Designing a minibinder for a beetle lipid-recognition protein

The target is an MD-2-related lipid-recognition domain-containing protein from Scolytinae. Its site is rich in aromatic and aliphatic side chains, interspersed with polar and charged ones. The chemical problem for a two-helix binder of 64 residues is to cover that greasy surface without crowding it or stranding polar groups.

Target sequence: MYVNTIANCKDFENSPLNWSQITFDRDPITKDFSFNIELTVHKEVSKKFGIEFNIWKCENEGSLDSCEYFLKEQKNFKICSYLLDKNQFWSVFTKAFVPPLVCPIKTGVYKAMKIPFQSSYIRFLPIQQPVIRGRLIGWDDTVKISCVDIEIVFSTEKRG

Starting binder: EKITKEEAAEMAKDLLEQLEELAEKLKKADDDDDGDDEKQKYEFAILIVFAKLAILVKAYKNSQ

Structure prediction before any mutation:
């Protein structure tokens, strides 16, 4: 399994949010990873911020033509309220940032240390289509401000 | 120190399993008409999983 691409969509080469530094630590006993990240905010993100996303499962890498929607056109405009919630399973990630990620998210540098990423084991899942693609679109109210494409391949080899 | 291809794949697979579980919960919340709050909670959880995937990709590439 490997990740093939992560890229801004063609018309959105500049993102208001950028992962500027990413390092990791490995626990010497458990071997679990924790991540240290730096998020640079280049443009203020208003409390009207929302994210639209699509997820596809595909037969082949490199094209959407072989894809079927796994999740279609999910839009969430409550991002800012969920960032504040400190008692949810995602809160380990969101509450790690200093200064805190609160809307409006002002320009600057935000750092999070020792974010745990994984569960502790691999499950068997039936994988009928070996490629997953996602498209995440950032909105400020009605204005599109970002777009990112991600493609992940479950094969140990590229096409093969 | 590097993240190996196998380690990155295991972490990615774990995150994708979380994604599928959350997507099932999202669909169930939508089918059961549980209201927008429950659906939007799972949508946000899915976005956090994608953020972790993006971070993992960049960390893996940086460690090579």
């Amino acid at each position: 399994m490997y990740v093939n691409t992560i890229a801004n969509c063609k018309d959105f080469e500049n993102s208001p949010l950028n992962w500027s530094q990413i390092t990791f630590d490995r626990d010497p006993i458990t071997k679990d990873f924790s991540f240290n990240i730096e998020l640079t905010v280049h443009k203020e993100v208003s409390k009207k911020f929302g994210i639209e996303f699509n997820i596809w499962k595909c037969e082949n890498e490199g094209s959407l033509d072989s894809c079927e929607y796994f999740l279609k056109e999910q839009k969430n405009f409550k991002i800012c309220s969920y960032l504040l919630d400190k008692n949810q399973f995602w809160s380990v990630f969101t509450k790690a940032f200093v200064p805190p990620l609160v809307c409006p998210i002002k320009t600057g540098v935000y750092k999070a240390m020792k974010i745990p990423f994984q569960s502790s084991y691999i499950r068997f899942l039936p994988i009928q289509q070996p490629v997953i693609r996602g498209r995440l679109i950032g909105w400020d109210d009605t204005v599109k401000i970002s777009c990112v494409d991600i493609e992940i391949v479950f094969s140990t080899e590229k096409r093969g | 120190e590097k993240i190996t291809k196998e380690e990155a794949a295991e972490m990615a697979k774990d995150l994708l399993e979380q994604l599928e579980e959350l997507a099932e919960k999202l669909k169930k919340a939508d089918d059961d008409d549980d209201g927008d709050d429950e659906k939007q909670k799972y949508e946000f959880a899915i976005l956090i999983v994608f953020a972790k995937l993006a971070i993992l990709v960049k960390a893996y590439k940086n460690s090579q």

All structures here are computed, and the effect of each change is inferred from prediction rather than measured. Each step alters the working design, the best binder so far.

1. Is affinity likely to rise or fall with glutamate 7 to phenylalanine, glutamate 43 to leucine and isoleucine 48 to methionine? Result: likely neither, so the working design stays. The binder loses a salt bridge to target Arg26 and a hydrogen bond to Asn76, while Met48 still rests against target Trp90 and Phe93. New hydrogen bonds from binder Lys39 and Gln40 may compensate.

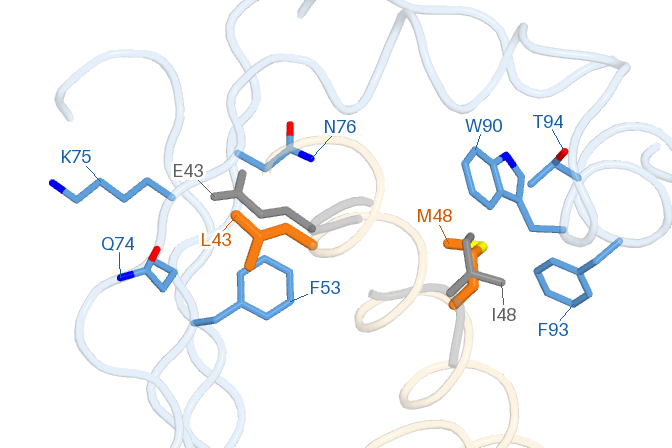
Glutamate 43 to leucine and isoleucine 48 to methionine near target Phe53, Asn76, Trp90 and Phe93, with old side chains gray, new ones orange and target residues blue. Dashes in these pictures mark polar contacts in a single prediction; only those that persist from model to model count as bonds in the text.

2. Do lysine 5 to leucine, alanine 23 to leucine and phenylalanine 44 to leucine compromise binding? Result: yes, predicted binding suffers, and they are dropped. The variant cannot be placed reliably. Binder Phe44 had nestled against target Ile79, Tyr82 and Trp90, and Ala23 against Phe70 and Leu71. Losing the ring or crowding the alanine's space could be responsible.

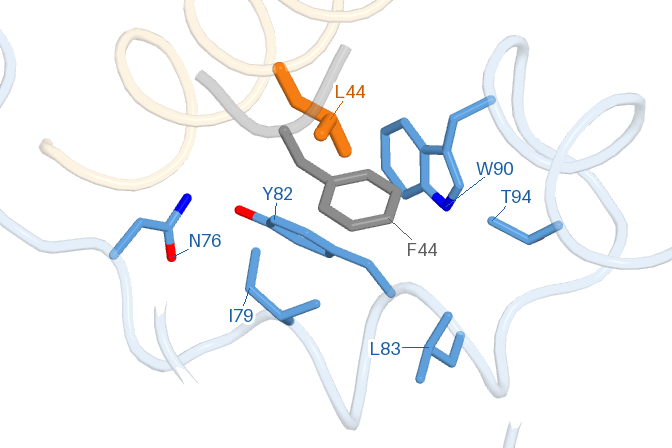
Phenylalanine 44 to leucine, with target Ile79, Tyr82 and Trp90.

3. With leucine 15 to arginine, alanine 23 to tyrosine, phenylalanine 44 to histidine and lysine 58 to glutamine, does binding go down? Result: yes, it is predicted to drop sharply, and none is kept. Again no trustworthy pose emerges. Histidine brings polarity into the hydrophobic surroundings of binder Phe44, and arginine puts charge near target Phe117, but no single cause can be identified.

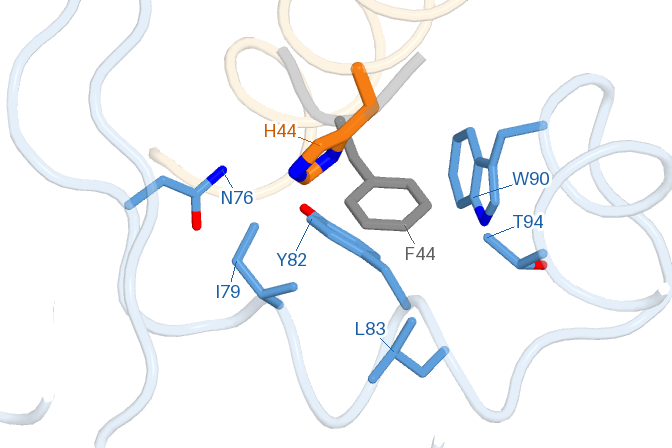
Phenylalanine 44 to histidine, with target Ile79, Tyr82 and Trp90.

4. What does lysine 61 to methionine do to the interaction? Result: it tightens the modelled interaction and enters the working design. The lysine had no lasting partner, whereas methionine lies against target Tyr2 and Val3. An uncharged, flexible chain probably suits this nonpolar patch.

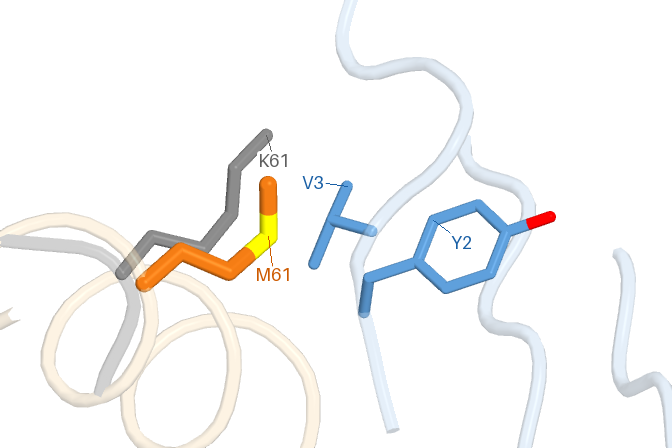
Lysine 61 to methionine beside target Tyr2 and Val3, with the old binder overlaid on the new pose.

5. Is isoleucine 55 to leucine likely to gain or lose affinity? Result: affinity probably holds, and isoleucine stays. Leucine keeps target Phe93 and trades Phe35 and Ile37 for Ile22, apparently an even exchange of hydrophobic contacts.

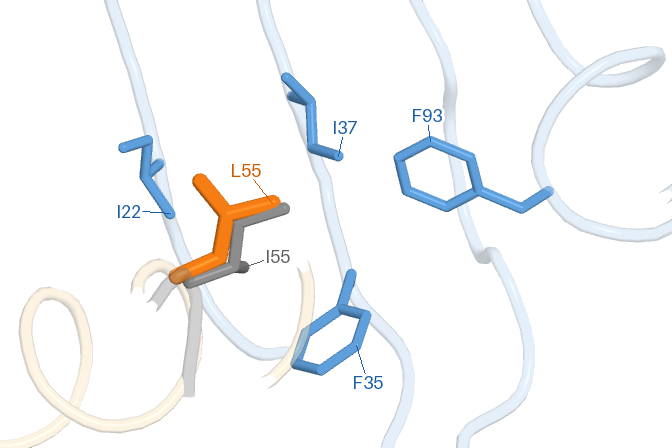
Isoleucine 55 to leucine, with target Ile22, Phe35, Ile37 and Phe93.

6. Is binding compromised by leucine 16 to isoleucine, glutamine 40 to histidine and phenylalanine 44 to alanine? Result: yes, severely in the prediction, so all are discarded. No dependable pose is found. Binder Leu16 had touched target Ile132 and Phe154, and Gln40 had hydrogen-bonded to Lys78. Removing the Phe44 ring may leave a cavity, though the other changes could also matter.

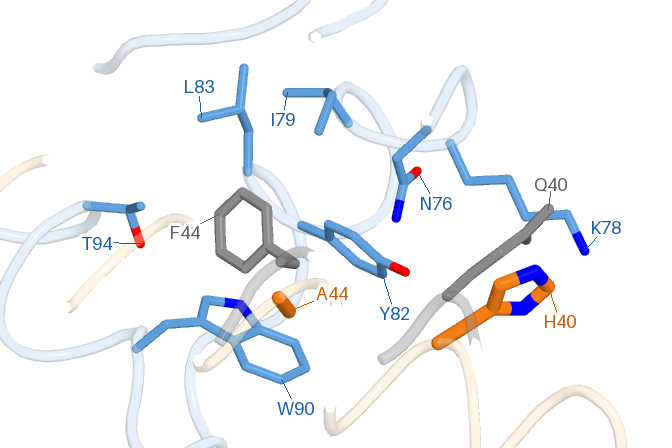
Phenylalanine 44 to alanine and glutamine 40 to histidine, with target Lys78, Tyr82 and Trp90.

7. If we introduce isoleucine 3 to leucine, does binding go down? Result: no, it is expected to hold steady, and the working design stands. Either isomer lets this binder loop lean on target Phe24 and Phe33.

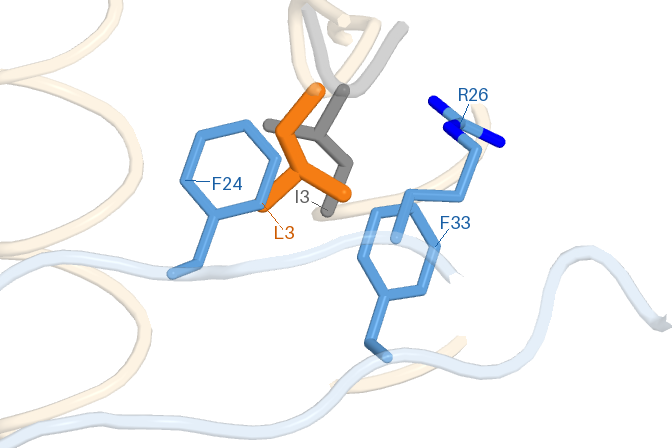
Isoleucine 3 to leucine, with target Phe24 and Phe33.

8. What do glutamate 7 to proline, isoleucine 48 to methionine and alanine 59 to proline do to the interaction? Result: they loosen it in the model and are set aside. The salt bridge to target Arg26 disappears, but step 1 tolerates both that loss and Met48. Suspicion falls on the prolines, which sit in helices and cannot donate a backbone hydrogen bond.

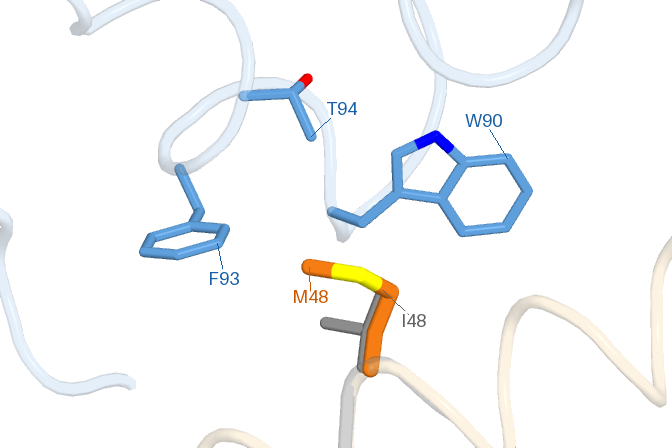
Isoleucine 48 to methionine, with target Trp90, Phe93 and Thr94.

9. Should affinity rise or fall with alanine 9 to lysine, glutamate 43 to aspartate and methionine 61 to leucine? Result: likely neither, and none is adopted. Binder Lys9 only grazes target Met1, Asp43 touches Asn76 without the former hydrogen bond, and Leu61 keeps Val3 but loses Tyr2.

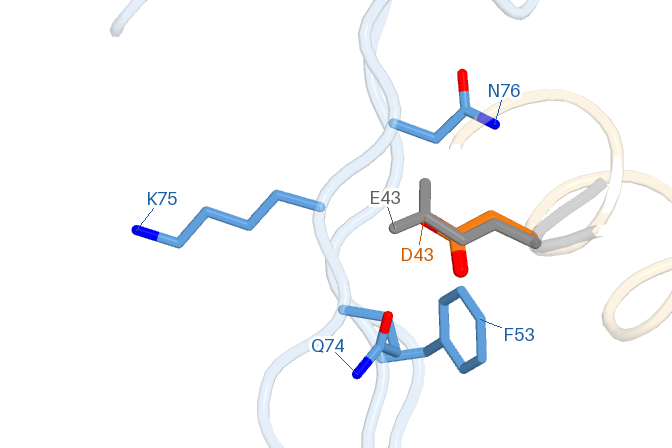
Glutamate 43 to aspartate, with target Phe53, Gln74 and Asn76.

10. Do alanine 9 to methionine, glutamine 40 to phenylalanine and valine 57 to alanine compromise binding? Result: they don't; predicted binding strengthens, and all are carried forward. Binder Met9 now settles against target Met1. Phe40 gives up a hydrogen bond to target Lys78 but lays its ring against Asn76, Lys78 and Tyr82, while the smaller Ala57 releases Tyr2 and Ile152. Added nonpolar surface may explain the gain, though credit cannot be divided.

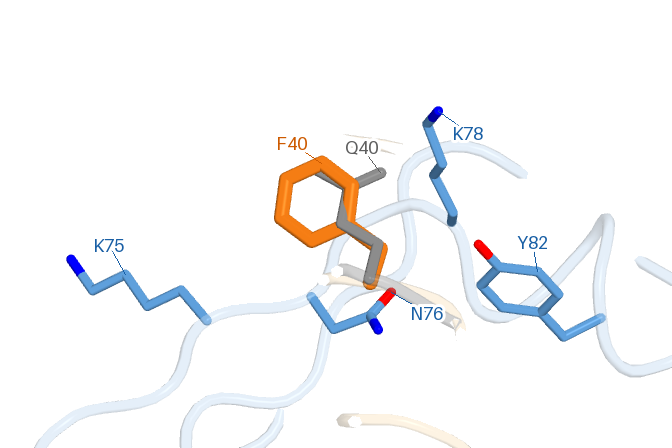
Glutamine 40 to phenylalanine, with target Asn76, Lys78 and Tyr82.

11. With leucine 15 to tyrosine, does binding go down? Result: yes, computed binding drops, and leucine stays. Both side chains touch target Phe117, but the binder's backbone hydrogen bonds to target Arg26, Asn76 and Tyr82 vanish. In this design, the larger ring may nudge the binder out of position.

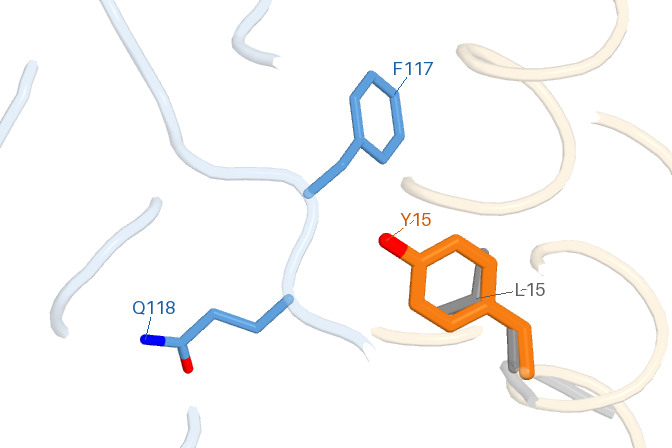
Leucine 15 to tyrosine, with target Phe117 and Gln118.

12. How do glutamate 43 to glutamine and lysine 58 to leucine affect the interaction? Result: the predicted interaction tightens, and both join the working design. Unlike glutamate, binder Gln43 can donate hydrogen bonds as well as accept them, and it bonds to target Gln74, Asn76 and the backbone of Lys75. Leu58 adds target Val3 and Ile6 to the lysine's contact with Ile22. Either change could be responsible.

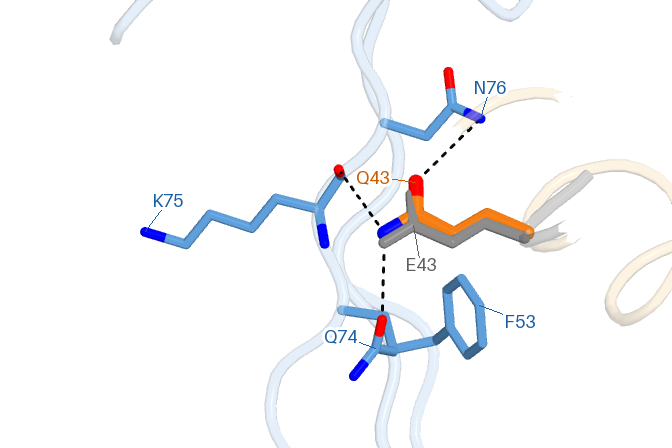
Glutamate 43 to glutamine, with target Phe53, Gln74, Lys75 and Asn76.

13. Is affinity likely to rise or fall with leucine 15 to tyrosine, alanine 45 to glycine, lysine 52 to phenylalanine and alanine 54 to threonine? Result: it is likely to rise, and all are kept. Where lysine only brushed target Pro116, binder Phe52 fits among target Phe35, Phe93, Ile115 and Phe117, a natural setting for a ring. Thr54 meets target Ile150, while Gly45 largely withdraws from Phe89 and Trp90. Tyr15 now hydrogen-bonds to the backbone of target Gln118. Given step 11, its fit may depend on the other changes, or they may simply outweigh its cost.

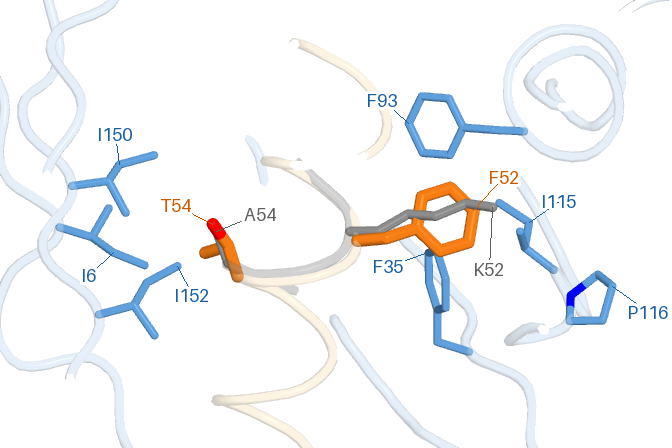
Lysine 52 to phenylalanine and alanine 54 to threonine, with target Phe35, Phe93, Ile115 and Ile150.

14. Does isoleucine 3 to leucine compromise binding in this setting? Result: no, modelled binding is intact, and isoleucine remains. Both residues touch target Phe33, so the branching seems unimportant.

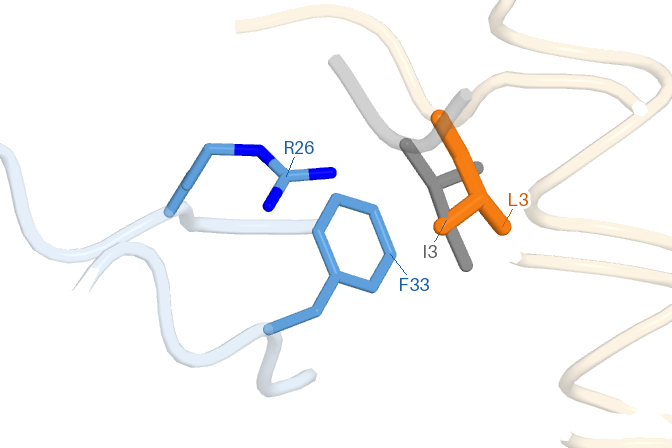
Isoleucine 3 to leucine, with target Arg26 and Phe33.

15. Does binding go down with glutamate 7 to glutamine, leucine 22 to tyrosine and leucine 56 to phenylalanine? Result: yes, it is predicted to fall, and they are dropped. Binder Gln7 cannot form the salt bridge to target Arg26, and Lys2 loses its backbone hydrogen bond there. The new rings reach only the leucines' old partners, target Phe89 for position 22 and Met1 and Phe117 for position 56, so they may add bulk without benefit.

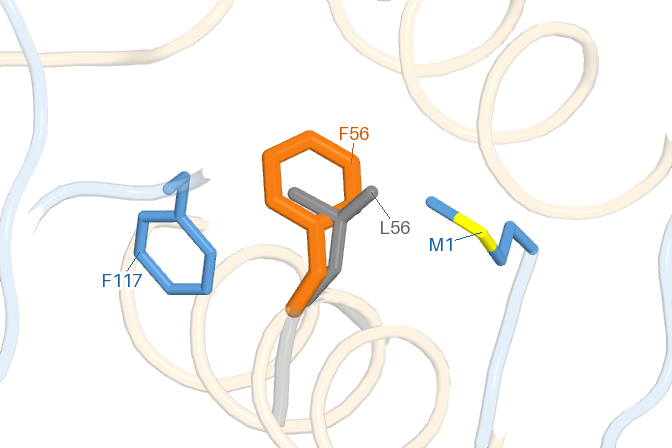
Leucine 56 to phenylalanine, with target Met1 and Phe117.

16. What do lysine 13 to serine, isoleucine 46 to valine and isoleucine 55 to leucine do to the interaction? Result: nothing notable in the prediction, so the working design stands. Binder position 13 remains barely engaged, Val46 keeps target Phe53 and Leu71, and Leu55 swaps Phe24 for Ile22.

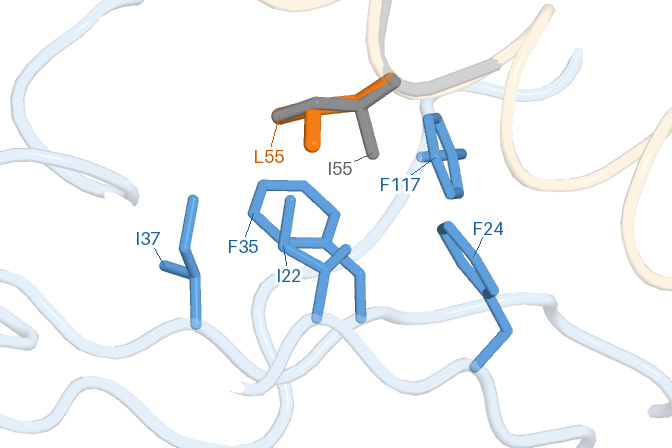
Isoleucine 55 to leucine, with target Ile22, Phe24, Phe35 and Phe117.

The best design comes from step 13 and carries the changes of steps 4, 10, 12 and 13. It is predicted to bind far better than the start, with a confidently modelled interface.

Final binder: EKITKEEAMEMAKDYLEQLEELAEKLKKADDDDDGDDEKFKYQFGILIVFAFLTILALAYMNSQ

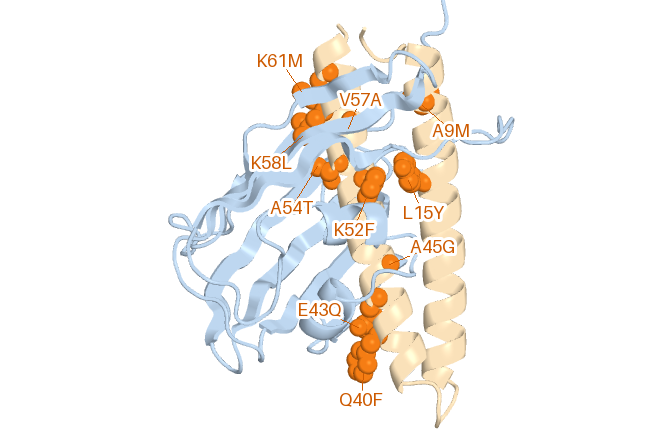
The whole final complex, with the target pale blue, the binder pale orange and side chains that differ from the start as orange spheres.

For this target, the predictions favor a largely hydrophobic second helix. Binder Phe40 and Phe44 lie against target Tyr82, Phe50 covers Leu136 and Ile150, and Phe52 joins the cluster around Phe93 and Phe117. Nonpolar side chains suit binder positions 9, 58 and 61 near the target's N-terminus, with the clearest evidence for Met61. Either leucine or isoleucine serves at 3 and 55.

Polar groups appear to fit where they have partners: binder Gln43 with target Gln74 and Asn76, and binder Glu7, Glu17, Glu20 and Asp37 with target Arg26, Arg123, Lys57 and Lys78, respectively.

The predictions argue against replacing binder Phe44, enlarging Ala23 or putting proline in the helices, although each is tested only alongside other changes. Extra bulk also calls for care, since tyrosine at 15 lowers predicted binding alone and is kept only in combination.